Our target was a KaiC domain-containing protein from an unclassified Candidatus Bathyarchaeota archaeon. The site was a largely helical surface, with hydrophobic side chains lying among polar and charged ones.

The target sequence: MSAIQRVPTGISKLDSLIEGGFPTDSMVLVVGHPGAGKSTLAGQFVYNGAVKSGVKSVYACFAETKDTFFSNMLRFEWDFERLERERRVAVLDLAVTREAGIQTNLNSIMETMSNFKASILVIDSFTAISMALKEYIDSRVMIHLFYRFLKKSNCMSLFIIDQPWGSTAIGERVAEFMADGILHLETYFDEEGTLRRTFNIIKMRGTNHSKSTYEYEISKKGFTLLDLTKMRKP

The starting binder, a 117-residue nanobody: QVQLVESGGGLVQPGGSLRLSCAASRSISDVFYMGWYRQAPGKERESVASHYFLNLKTYADSVKGRFTISRDNAKNTVYLQMNSLKPEDTAVYYCTTEYIDEERESWGQGTQVTVSS

Numbering runs sequentially along each chain and follows no antibody scheme. Every structure and binding outcome here was computed rather than measured.

In the starting model, the binder's Phe32 in CDR1 and Tyr52, Phe53, Leu54 and Leu56 in CDR2 covered a hydrophobic patch formed by target Leu106, Met110, Met142, Leu145 and Phe149. In CDR3, Glu98 and Glu105 formed salt bridges with target Arg148 and Lys152, respectively. A script chose the mutations, building each variant on the best design so far, which I'll call the parent sequence.

## Variant 1: Leu56→Gln + Tyr99→Thr

The Leu56→Gln + Tyr99→Thr change seemed to hurt predicted binding. Leu56 had rested against target Met110, Glu111 and Phe149, while Tyr99 in CDR3 only grazed target Arg148. The variant could not be placed reliably, so its contacts were unknown. A longer, polar glutamine may have suited that mostly greasy spot poorly, though either mutation could have been responsible.

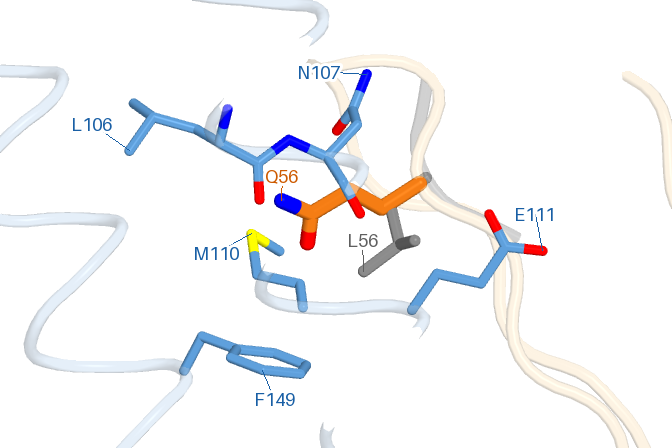
Leu56→Gln overlaid on the parent's pose near target Met110, Glu111 and Phe149, with the old side chain gray, the new one orange and target residues blue. Only one of the repeated predictions is pictured each time, with dashes for its possible hydrogen bonds; some don't hold up in repeat predictions, and the text doesn't count them.

## Variant 2: Tyr52→Trp

For Tyr52→Trp, the computed consequence was a gain in binding. Tyrosine and tryptophan both lay against target Phe149 and Lys152. With the partners unchanged, the larger indole plausibly covered more of the phenyl ring and the lysine's hydrocarbon stem. This mutation came alone, so it earned the credit, and Trp52 entered the parent sequence.

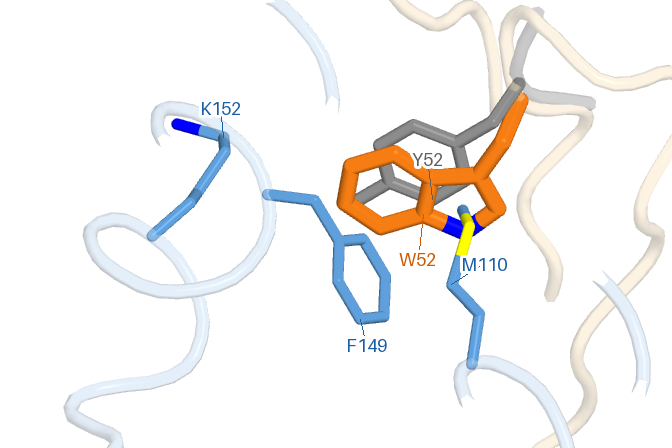
Tyr52→Trp beside target Met110, Phe149 and Lys152.

## Variant 3: Leu54→Asn + Glu98→Tyr

The Leu54→Asn + Glu98→Tyr variant was predicted to bind far less strongly than the parent sequence. In that parent, Leu54 touched target Asn107, and Glu98 formed salt bridges with target Arg148 and Lys152. No dependable complex emerged for the variant. Tyrosine cannot supply the negative charge, and asparagine gives up leucine's hydrophobic surface, so both could have contributed.

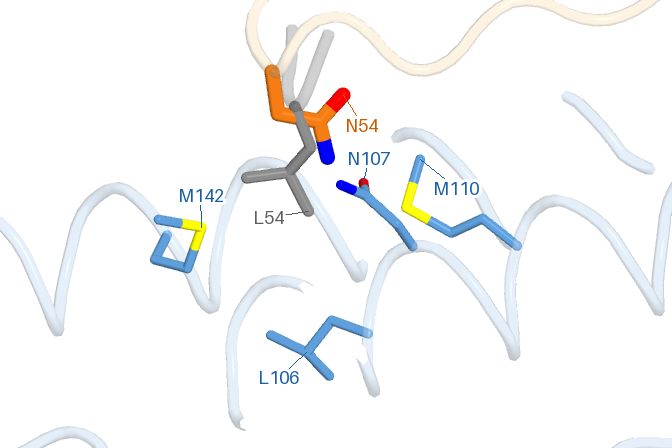
Leu54→Asn overlaid on the parent's pose, with target Leu106, Asn107, Met110 and Met142.

## Variant 4: Phe32→Ser + Leu56→Phe

With Phe32→Ser + Leu56→Phe, the binder ranked far below the parent sequence in predicted binding. Phe32 had nestled against target Leu145, Arg148 and Phe149, and Leu56 against target Met110 and Glu111. The variant's placement was uncertain. Serine probably left a gap where the ring had been, while a new ring at 56 may have crowded the target helix.

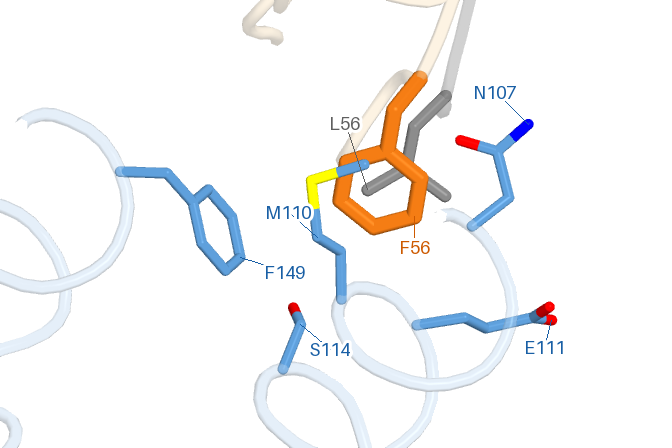
Leu56→Phe near target Met110, Glu111 and Phe149.

## Variant 5: Leu54→His + Thr58→Gln

As for Leu54→His + Thr58→Gln, the modelled binding was much looser. His54 kept leucine's contact with target Asn107 and added Met110. Also in CDR2, Gln58 pressed against target Ser114 and hydrogen-bonded to it, where threonine had hardly reached it.

Elsewhere, however, binder Phe32 lost target Phe149, and binder Glu103 lost a hydrogen bond to target His144. Those losses may have outweighed the local gains, which is a reason to look beyond the mutated residues.

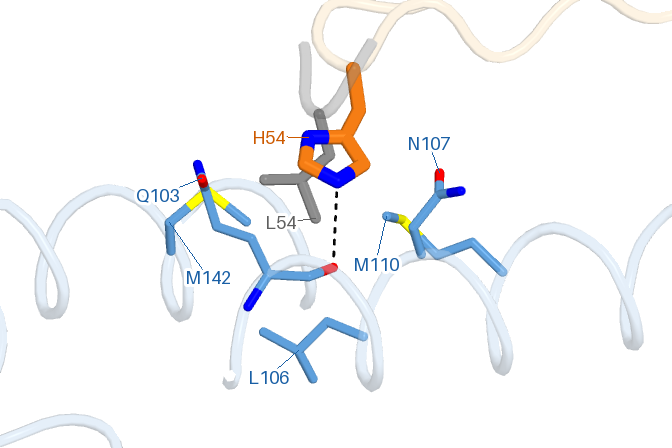
Leu54→His among target Gln103, Leu106, Asn107 and Met110.

## Variant 6: Asn55→Gly + Ile100→Arg

Against this target, Asn55→Gly + Ile100→Arg made for a better predicted binder. Position 55 in CDR2 had no lasting target contact before or after. In CDR3, Arg100 did what isoleucine had done, leaning on target Leu145 and making a backbone hydrogen bond with target Arg148.

The contacts therefore did not explain the gain. Glycine may have eased the loop's turn, or arginine may have suited a partly exposed position. Both were carried forward.

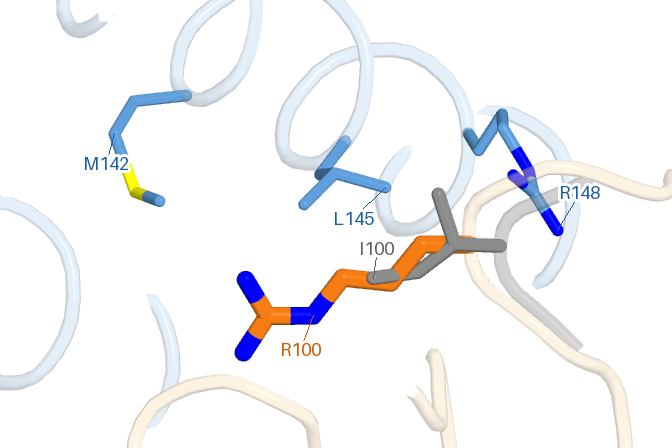
Ile100→Arg beside target Met142, Leu145 and Arg148.

## Variant 7: Phe32→Leu + Phe53→Gly

The Phe32→Leu + Phe53→Gly change appeared to hurt computed binding badly. Phe32 had covered target Leu145, Arg148 and Phe149, and Phe53 had covered target Met110, Met142 and Leu145. Without these rings, no convincing arrangement was found. Removing both probably stripped away much of the hydrophobic core, although their separate costs remained unknown.

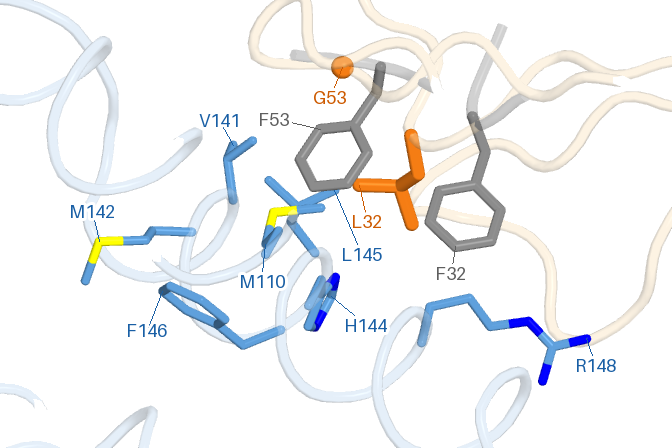
Phe32→Leu + Phe53→Gly facing target Met110, Met142, Leu145 and Arg148.

## Variant 8: Phe32→Pro + Leu54→Pro

For Phe32→Pro + Leu54→Pro, the predicted consequence was a large loss of binding. In the parent sequence, Leu54 now lay along target Gln103, Leu106 and Asn107, while Phe32 still met target Leu145, Arg148 and Phe149. The variant had no trustworthy pose. Proline restricts the backbone and lacks an amide hydrogen, so it may have distorted both loops as well as removing their packing.

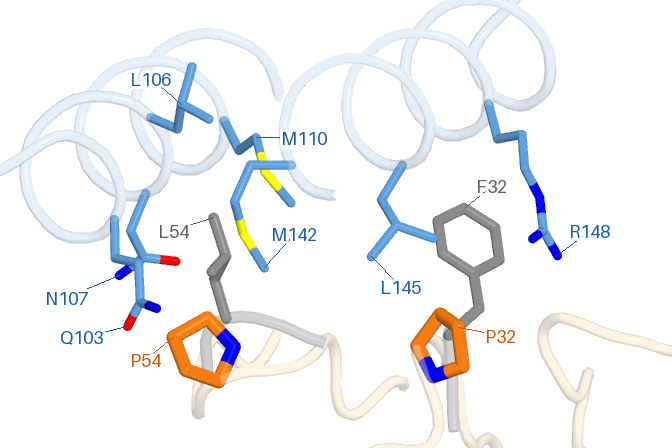
Phe32→Pro + Leu54→Pro overlaid on the parent's pose, near target Leu106, Asn107, Leu145 and Arg148.

## Variant 9: Phe32→Trp + Glu98→Tyr

The Phe32→Trp + Glu98→Tyr variant was expected to bind much more weakly than the parent sequence. Both original residues had engaged target Arg148, Phe32 through packing and Glu98 through charge, and Glu98 had also paired with target Lys152. The new complex was too uncertain to interpret. Losing the acid was a plausible cause, as in variant 3, so we cannot say whether tryptophan alone would have fitted.

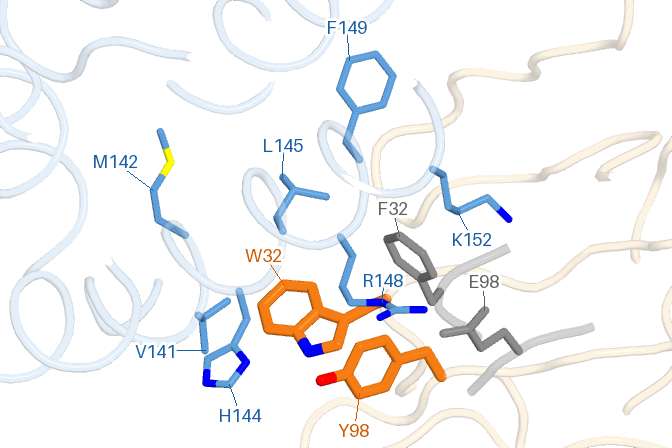
Phe32→Trp + Glu98→Tyr with target Leu145, Arg148, Phe149 and Lys152.

## Variant 10: Glu98→Trp + Arg100→Lys

With Glu98→Trp + Arg100→Lys, predicted binding fell far below that of the parent sequence. At stake were Glu98's salt bridges and Arg100's contacts with target Leu145 and Arg148, and no reliable model showed what replaced them. Lysine preserved the positive charge at 100, so my suspicion falls mainly on exchanging the acid at 98 for a bulky, neutral ring.

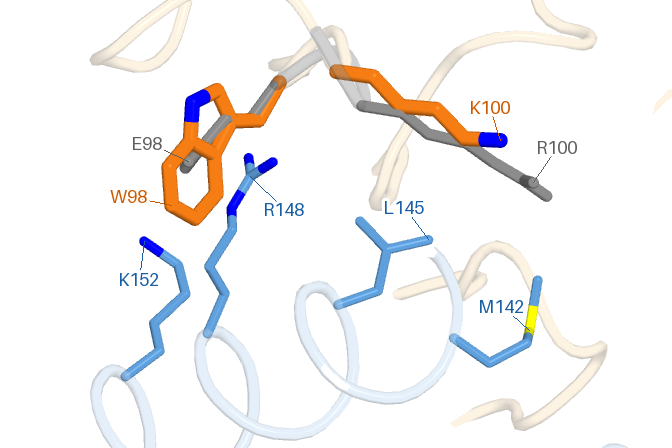
Glu98→Trp + Arg100→Lys overlaid on the parent's pose, beside target Leu145, Arg148 and Lys152.

## Variant 11: Leu54→Phe + Arg100→Ser

As for Leu54→Phe + Arg100→Ser, the binder was predicted to hold the target far more loosely. Phe54 retained leucine's contacts with target Gln103, Leu106 and Asn107, reached Met110 and Met142, and added a backbone hydrogen bond to Asn107. Ser100 kept arginine's contacts, and binder Lys64 no longer sat near the similarly charged target Lys117.

These contacts did not account for the loss. Touching more of the target was no guarantee of a better prediction.

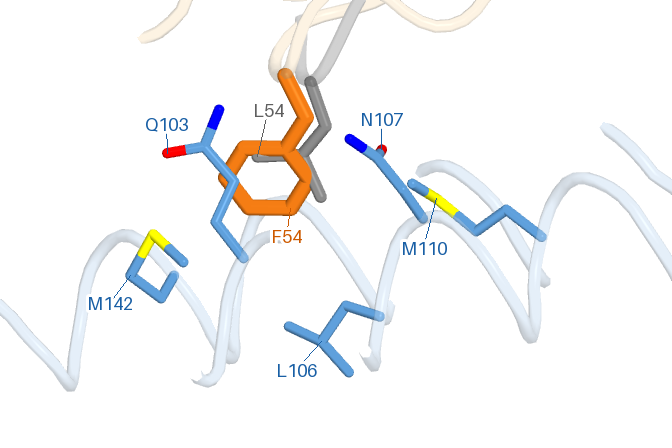
Leu54→Phe among target Gln103, Leu106, Asn107, Met110 and Met142.

## Variant 12: Tyr33→Asp + Trp52→Val

Tyr33→Asp + Trp52→Val made for a far worse binder in the calculations. Tyr33 in CDR1 and Trp52 had both lain against target Lys152, with Trp52 also meeting target Phe149. The variant found no well-defined position. Aspartate might in principle pair with that lysine, but any such attraction apparently failed to make up for the missing aromatic surfaces.

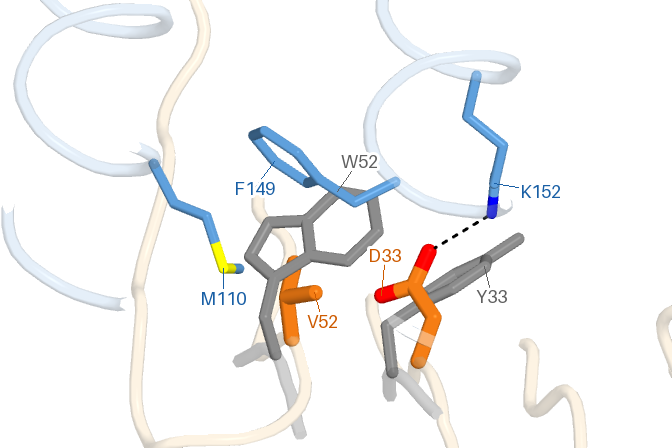
Tyr33→Asp + Trp52→Val near target Met110, Phe149 and Lys152.

## Variant 13: Gly55→Ala + Leu56→Tyr

The Gly55→Ala + Leu56→Tyr change seemed to do considerable harm to modelled binding. Gly55 had made no persistent contact, whereas Leu56 had sat against target Met110 and Glu111. The new contacts could not be established. As in variant 4, a ring at 56 may have been too bulky, and alanine may also have restricted the turn at 55.

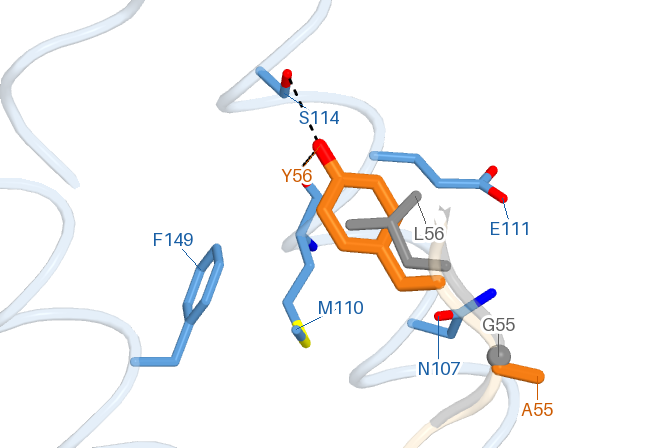
Gly55→Ala + Leu56→Tyr beside target Asn107, Met110 and Glu111.

## Variant 14: Leu56→Ala + Thr58→Ile

For Leu56→Ala + Thr58→Ile, the predicted consequence was a gain in binding. Ala56 kept leucine's contacts with target Met110 and Glu111, and added packing and a backbone hydrogen bond with target Asn107. Ile58 settled against target Ser114 and Phe149, where threonine had only brushed Ser114.

Nearby, binder Leu54 exchanged its packing against target Asn107 for backbone hydrogen bonds with Gln103 and Asn107. Binder Lys57 gained a backbone hydrogen bond with target Glu111, and binder Lys64 was no longer close to target Lys117. Perhaps the smaller residue let CDR2 approach the helix while isoleucine extended the hydrophobic contact, though neither was tested alone. Both were kept.

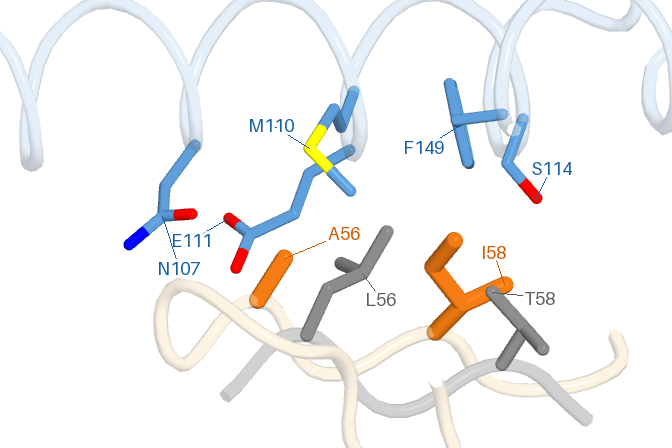
Leu56→Ala + Thr58→Ile with target Asn107, Met110, Glu111, Ser114 and Phe149.

## What this target wants

Variant 14 was the best design overall, carrying Tyr52→Trp + Asn55→Gly + Leu56→Ala + Thr58→Ile + Ile100→Arg. Its predicted binding was far better than the starting design's, and its interface was modelled with confidence.

The final sequence: QVQLVESGGGLVQPGGSLRLSCAASRSISDVFYMGWYRQAPGKERESVASHWFLGAKIYADSVKGRFTISRDNAKNTVYLQMNSLKPEDTAVYYCTTEYRDEERESWGQGTQVTVSS

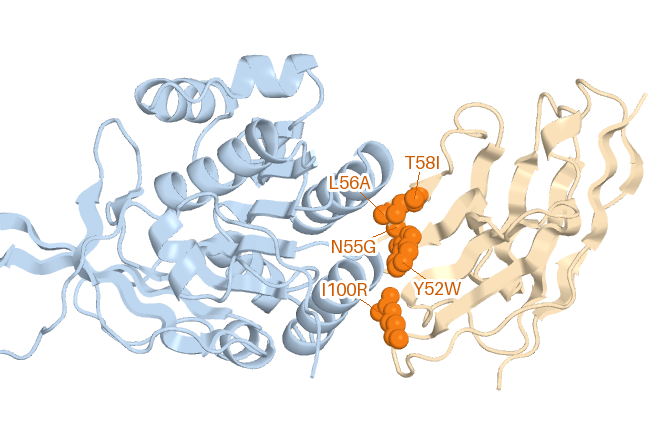
The final complex, with the target pale blue, the binder pale orange and side chains that differ from the start as orange spheres.

The predictions favored an aromatic core, with binder Phe32, Trp52 and Phe53 over target Met110, Met142, Leu145 and Phe149, and binder Tyr33 against target Lys152. Beside it, they favored keeping binder Glu98 opposite target Arg148 and Lys152, supported by the binder's untested Glu105.

Along CDR2, the preferred combination was leucine at 54, glycine at 55, a small side chain at 56 and a hydrophobic one at 58, with backbone hydrogen bonds to the target helix. Arginine at binder position 100 belonged to the best design, but its contribution was unclear. Only Trp52 was tested in isolation, so the other preferences were inferred from paired mutations.

With that caution, the predictions argued against stripping out the core rings, replacing the acid at 98 with an aromatic, exchanging Leu54 even for a residue that touched more, or putting anything larger than leucine at 56.